# Nanobody recognition of a HesB family protein

The target was a HesB family protein from Cytophagales, possibly a single domain of it: MKLPLTVTSEALEATRQIIASKQIPKKYGLRIGIRGKGCAGSQQFLLGFDTATEQDHEYTLEGLPVYIDKAHLMYVIGLELAYETDDEGNQGFTFNNPKG

The starting binder was a nanobody (VHH) of 121 residues: QVQLVESGGGLVQAGGSLRLSCAASGFTFSVWRMEWYRQAPGKEREGVAEISPDGHGTRYADSVKGRFTISRDNAKNTVYLQMNSLKPEDTAVYYCNVQEGNGKGPDIDYWGQGTQVTVSA

Here is the predicted structure of the unmutated complex.
Amino acid sequence: MKLPLTVTSEALEATRQIIASKQIPKKYGLRIGIRGKGCAGSQQFLLGFDTATEQDHEYTLEGLPVYIDKAHLMYVIGLELAYETDDEGNQGFTFNNPKG
Amino acid sequence: QVQLVESGGGLVQAGGSLRLSCAASGFTFSVWRMEWYRQAPGKEREGVAEISPDGHGTRYADSVKGRFTISRDNAKNTVYLQMNSLKPEDTAVYYCNVQEGNGKGPDIDYWGQGTQVTVSA
């Protein structure tokens, strides 16, 4: 299936570097979605390493497995996962909305 | 190698108890908050319990307060979930989780493979 959001080249490379440095097992892929209700009840975008479940749409991005829970798809469609540097030189992932 | 391995799930009758364990490796366990989540069929994954790095701060979902207890043993890199007075609605796959970050961007979640808990009426 075609990935429903954009992952920039920088974000993909940063993901591969984490996989290598943390030695993430090959059965794991990148989970993109919404953090479910935590004990505090707040929701945020989720980026993590996880195995697939039956609730997931499964994608492959240049050899990287990507998992998105079917219930999360509508929240992430059309977004951009980027890897950016802030004004202080710190680097990290960002979810951007190109339309707004 | 970052790993989280849950164990202790199984089939239990309503009113029964189970104790889940999550063995962690590949990161500095004692400095991070640890969490348990669960996912019932057809439902989103939801938070169940969380515990501070030193083990003294805990928080629970309303649906499990008074029945479930989270604890940790930093010497063994293990977090536990004691589940008492189990109900059929507690049936789910239970996942151990850590959110590891360094202050820039979203924290990165690392999930275990989960352990099935089935509570029969």

Residues are numbered sequentially along each chain, without an antibody numbering scheme. All structures and outcomes were computed, so they are plausible estimates rather than measurements.

The site centered on the target strand from Leu46 to Asp50, with which the nanobody's CDR3 loop and adjoining framework formed backbone hydrogen bonds. Around it lay the target's hydrophobic Ile24 and Phe93 and its charged Lys22 and Arg35. Each candidate was made from, and compared with, the best design so far, called the template.

## Lysine 104 to leucine and aspartate 109 to lysine

These CDR3 substitutions were predicted to be strongly deleterious, and no reliable complex emerged. Lys104 had rested against the target's Asp86, Gln91 and Gly92, while Asp109 had formed a salt bridge with its Arg35. A lysine facing that arginine may have been repelled, although the two effects could not be separated.

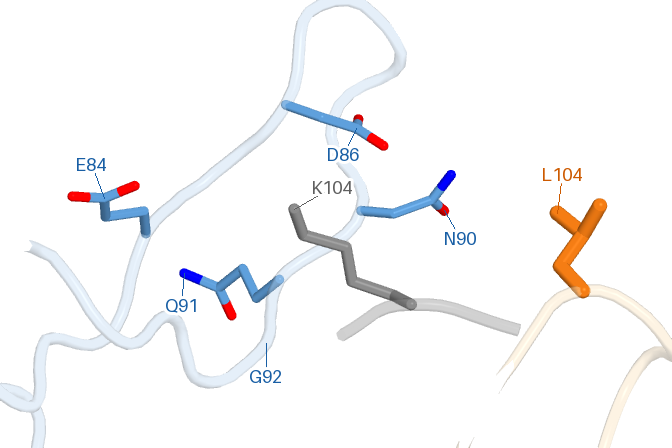
Lysine 104 to leucine, overlaid on the template's pose near target Asp86, Gln91 and Gly92, with the old side chain gray, the new one orange and target residues blue. Dashes in these pictures mark polar contacts in a single prediction; a bond that most other predictions lack is treated as absent in the text.

## Glutamate 100 to asparagine and aspartate 109 to glycine

The candidate ranked far lower and could not be placed with confidence. It gave up the CDR3 charges that had paired with the target's Lys22 and Arg35, but neither loss could be blamed individually.

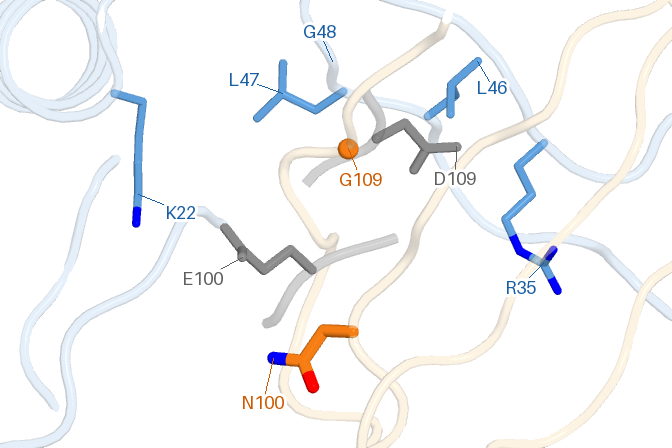
Glutamate 100 to asparagine and aspartate 109 to glycine, with target Lys22, Arg35 and Leu47.

## Glutamate 50 to proline and aspartate 107 to serine

This pair was predicted to be neutral. In CDR2, Pro50 packed against the target's Cys39, which glutamate had only grazed. In CDR3, serine stayed as marginal to the target's Leu47 as aspartate had been. Such peripheral contacts apparently mattered little, and the template was retained.

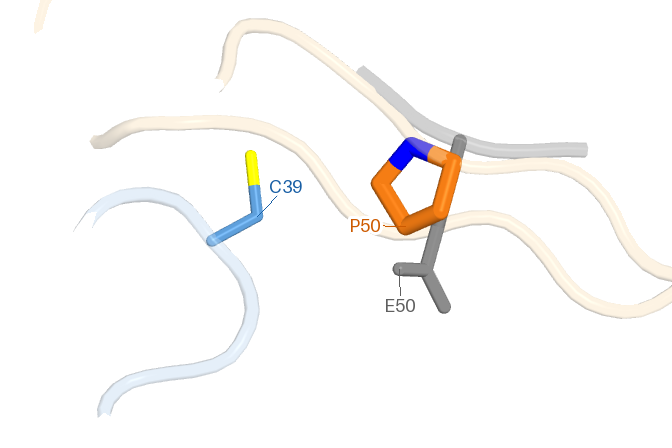
Glutamate 50 to proline, beside target Cys39.

## Glutamate 100 to tyrosine

Predicted affinity decreased sharply, leaving no credible pose. Tyrosine could not reproduce the salt bridge to the target's Lys22, and its ring evidently offered too little compensation in this template.

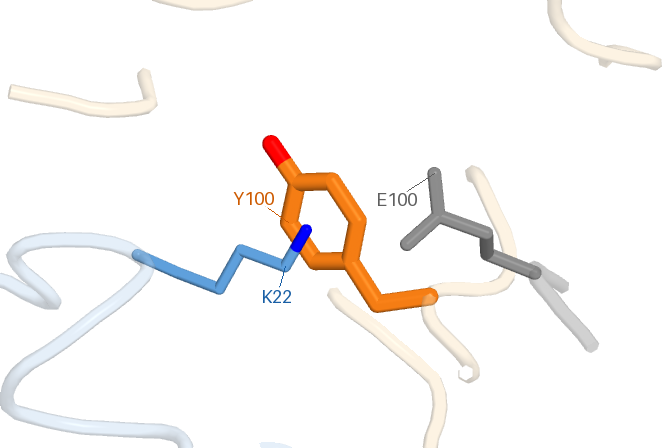
Glutamate 100 to tyrosine, beside target Lys22.

## Isoleucine 108 to glutamine

The predicted effect was strongly negative, and the binding mode became uncertain. Ile108 of CDR3 had nestled among the target's Leu47, Phe49 and Phe93. Burying a polar amide there would probably cost hydration without supplying hydrogen-bond partners.

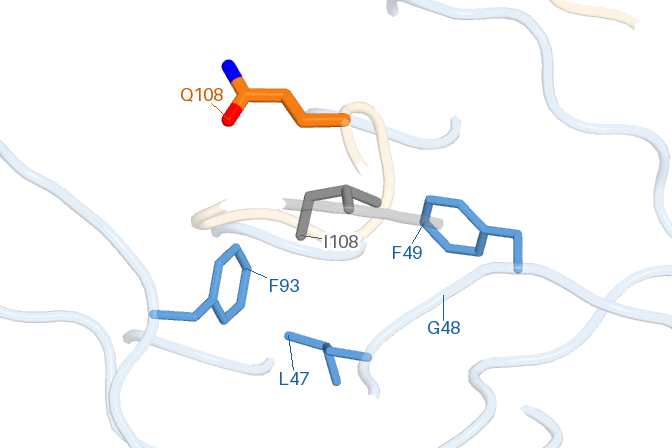
Isoleucine 108 to glutamine, with target Leu47, Phe49 and Phe93.

## Proline 106 to arginine

This candidate ranked far below the template, without a dependable pose. Pro106 had lain against the target's Phe93. A flexible, charged arginine may have sacrificed both that compact contact and proline's restraint on CDR3.

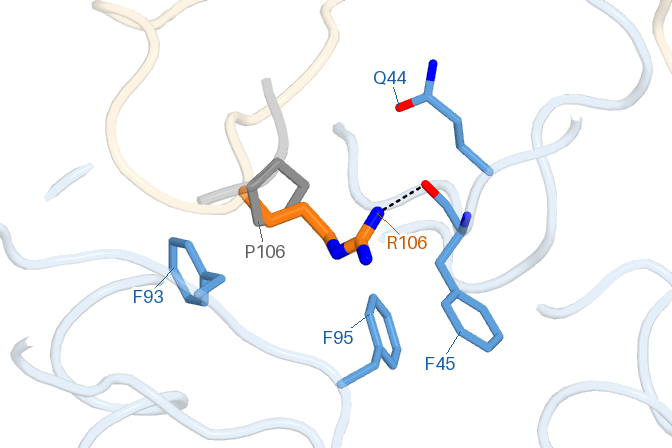
Proline 106 to arginine, near target Phe45, Phe93 and Phe95.

## Isoleucine 108 to phenylalanine

The substitution was predicted to impair binding severely, and no convincing complex formed. Phenylalanine preserved hydrophobicity but added a broad, rigid ring. The space among the target's Leu47, Phe49 and Phe93 therefore seemed selective for shape as well.

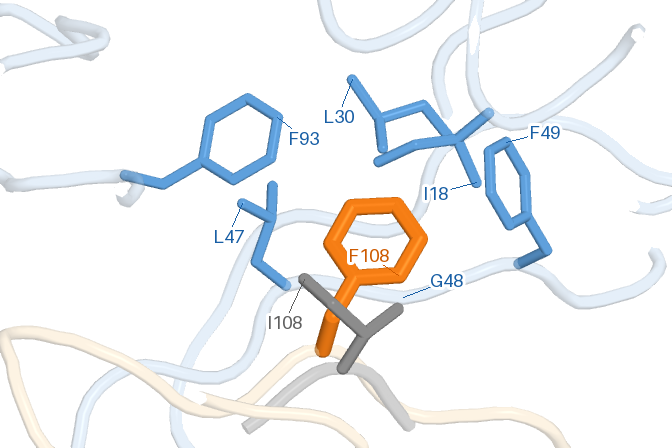
Isoleucine 108 to phenylalanine, with target Leu47, Phe49 and Phe93.

## Glutamate 100 to tryptophan and glycine 105 to phenylalanine

Together these were predicted to be beneficial, and the candidate became the template. Trp100 traded the salt bridge for packing against the target's Lys22 and Ile24. Gly105 had scarcely reached the target's Phe93, whereas Phe105 spread across its Asp86, Asn90, Gln91, Gly92 and Thr94.

Rings can cover backbone and the carbon portions of polar side chains, so the added burial plausibly outweighed the lost charge pair, though neither substitution was isolated. Elsewhere, the nanobody's Val2 gained a backbone hydrogen bond to target Gln23, and its Glu44 shifted from target Ala71 and His72 to Gly36 and Gln43.

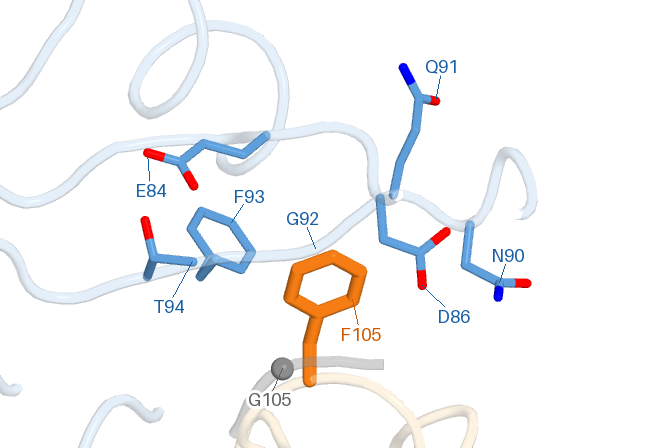
Glycine 105 to phenylalanine, with target Asp86, Asn90, Gln91, Gly92 and Thr94.

## Asparagine 102 to methionine

The predicted effect was negative and large, with no trustworthy pose. Asn102 of CDR3 had only brushed the target's Asn90 and Gln91, so its contacts did not explain the result.

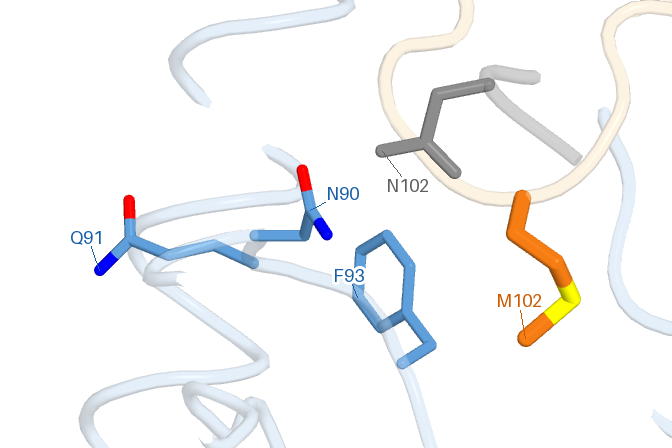
Asparagine 102 to methionine, overlaid on the template's pose near target Asn90, Gln91 and Phe93.

## Tyrosine 110 to isoleucine

Predicted affinity decreased greatly, and the complex was no longer well defined. Tyr110 of CDR3 had packed against the target's Ile24, Pro25, Tyr28 and Phe49, also hydrogen bonding to Tyr28. A shorter, branched side chain probably could not span this patch as a flat ring did.

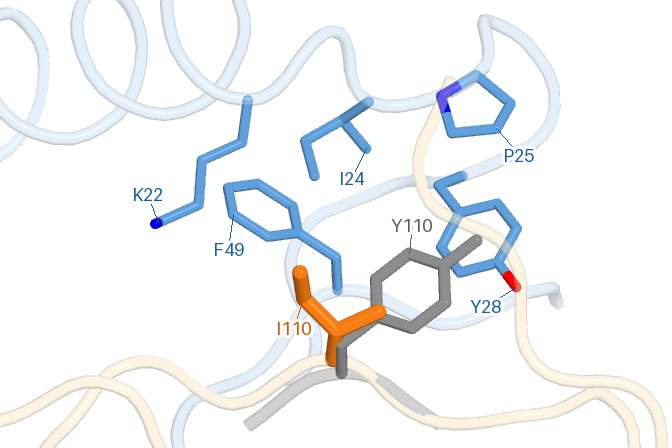
Tyrosine 110 to isoleucine, with target Ile24, Pro25, Tyr28 and Phe49.

## Tyrosine 110 to glycine

The candidate ranked much lower and lacked a reliable placement. Removing the side chain presumably left the same hydrophobic patch uncovered and loosened the neighboring backbone.

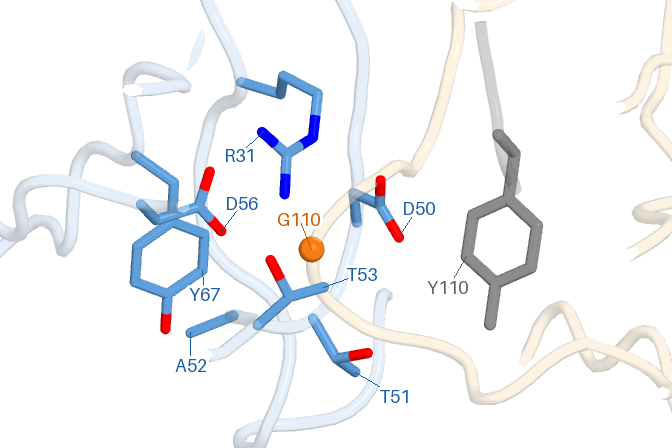
Tyrosine 110 to glycine, overlaid on the template's pose, with target residues including Arg31, Asp50 and Tyr67.

## Tyrosine 110 to phenylalanine

This substitution was predicted to improve binding and was carried forward. Phe110 kept the packing against the target's Ile24, Pro25, Tyr28 and Phe49 but lost the hydrogen bond to Tyr28. The ring thus appeared to be what mattered, while the hydroxyl may not have repaid its desolvation. The nanobody's Asn102 also gained a hydrogen bond to the backbone of target Gln91.

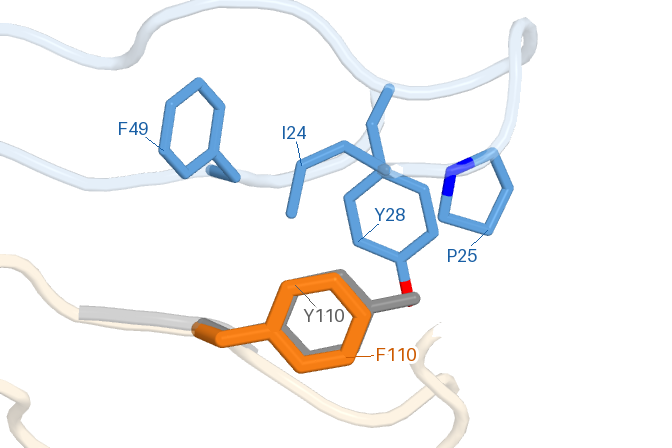
Tyrosine 110 to phenylalanine, with target Ile24, Pro25, Tyr28 and Phe49.

## Lysine 104 to arginine and phenylalanine 110 to isoleucine

The pair was predicted to be highly deleterious, leaving the pose unresolved. In this template, Lys104 had formed a salt bridge with the target's Glu88 and packed against its Asn90. Arginine conserved the charge, but isoleucine again removed the ring at 110. That loss may have sufficed, so arginine's own effect remained unknown.

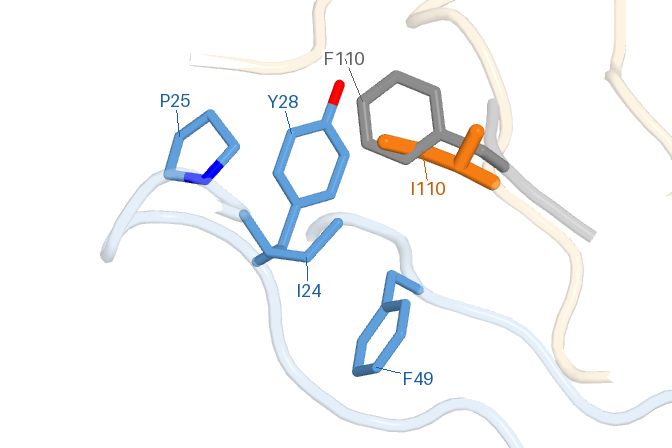
Phenylalanine 110 to isoleucine, with target Ile24, Pro25, Tyr28 and Phe49.

## Isoleucine 108 to leucine and phenylalanine 110 to tyrosine

The candidate ranked far lower, with no secure docking arrangement. Tyr110 had been compatible with earlier complexes, which cast suspicion on leucine without isolating it. Its different branching may have fitted poorly among the target's Leu47, Phe49 and Phe93.

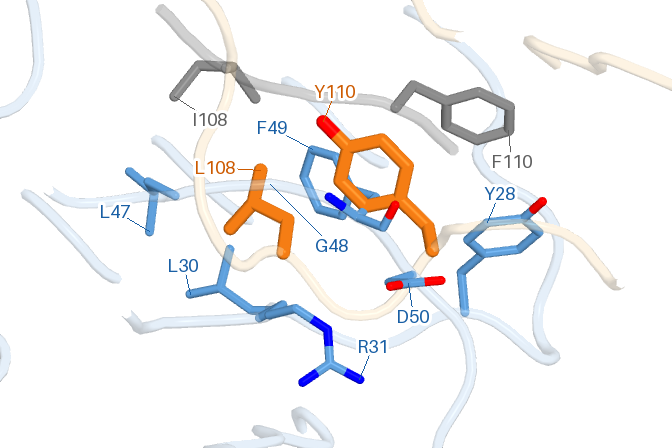
Isoleucine 108 to leucine and phenylalanine 110 to tyrosine, overlaid on the template's pose near target Tyr28, Leu47 and Phe49.

## Aspartate 109 to glycine

Predicted affinity increased, and this candidate became the template. Gly109 kept the backbone hydrogen bonds to the target's Leu47 and Phe49 but lost the salt bridge to its Arg35. That arginine now paired with the nanobody's Glu35 in CDR1, despite lying near the like-charged Arg33 of the same loop. The nanobody's Tyr37 also came to rest against target Leu46.

Removing the side chain perhaps allowed this face of the nanobody to settle closer. The same substitution had ranked far lower alongside Asn100 in the starting design, suggesting that its value depended on the surrounding residues.

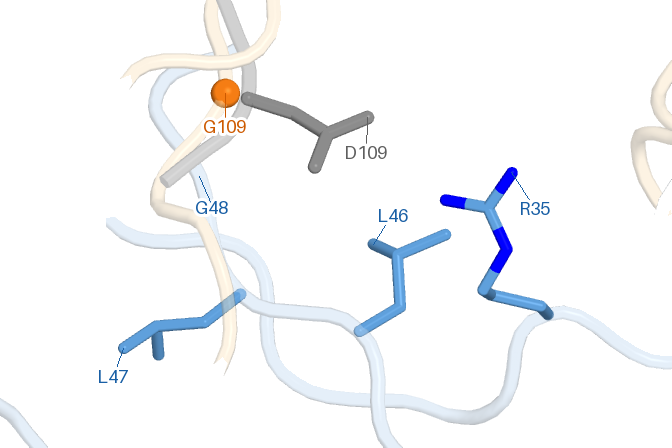
Aspartate 109 to glycine, with target Arg35, Leu46, Leu47 and Gly48.

## Tryptophan 100 to aspartate and aspartate 107 to glycine

These substitutions were predicted to impair binding substantially. Trp100 had covered the target's Lys22 and Ile24, whereas Asp100 only skimmed its Ile18 and formed no salt bridge. Gly107 remained marginal to target Leu47. The nanobody's Ile108 gained packing against target Ile18 and Leu30, but its Lys104 lost contact with target Asn90. Losing the indole was the likelier cause, although glycine could also have loosened the loop.

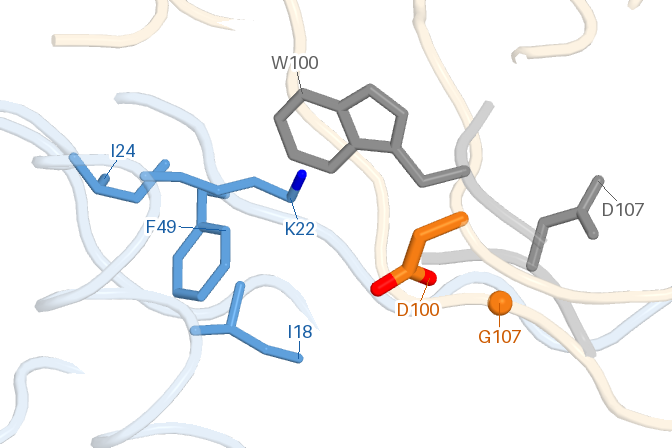
Tryptophan 100 to aspartate and aspartate 107 to glycine, with target Ile18, Lys22, Ile24 and Phe49.

## The final design

The best design carried Trp100, Phe105, Gly109 and Phe110. It ranked far higher than the starting nanobody, and its interface was predicted with confidence.

Its sequence was: QVQLVESGGGLVQAGGSLRLSCAASGFTFSVWRMEWYRQAPGKEREGVAEISPDGHGTRYADSVKGRFTISRDNAKNTVYLQMNSLKPEDTAVYYCNVQWGNGKFPDIGFWGQGTQVTVSA

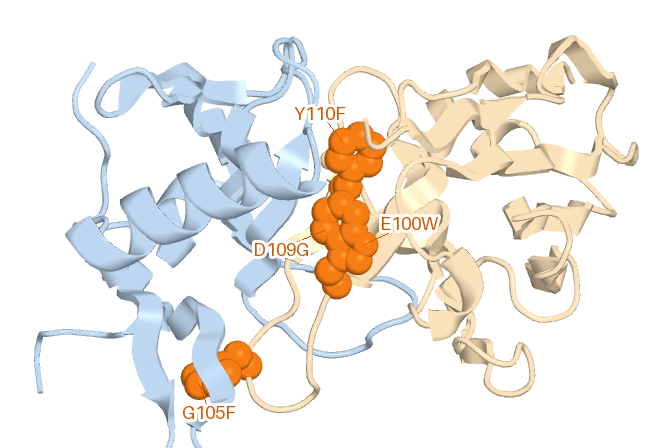
The final complex, with the target pale blue, the nanobody pale orange and the substituted side chains as orange spheres.

## What the target asks of a binder

The predictions favored backbone pairing from binder positions 109 and 111 to the target's Leu47 and Phe49, flanked by closely fitted hydrophobic groups. Isoleucine suited position 108, against target Leu47, Phe49 and Phe93. Position 110 called for an aromatic ring, preferably phenylalanine, against target Ile24, Pro25 and Tyr28. Trp100 and Phe105 were favored as a pair, covering target Lys22 and Ile24 on one side and the surface around Gly92 on the other. With those rings present, glycine was preferred at 109, and the binder's Glu35 and Glu50 paired with target Arg35.

The predictions argued against polar or bulkier residues at binder position 108, nonaromatic residues at 110, arginine in place of Pro106 and methionine in place of Asn102. Position 100 fared poorly with tyrosine alone and, in paired substitutions, with asparagine or aspartate. Overall, they favored well-fitted packing around the paired strands over the preservation of any particular salt bridge.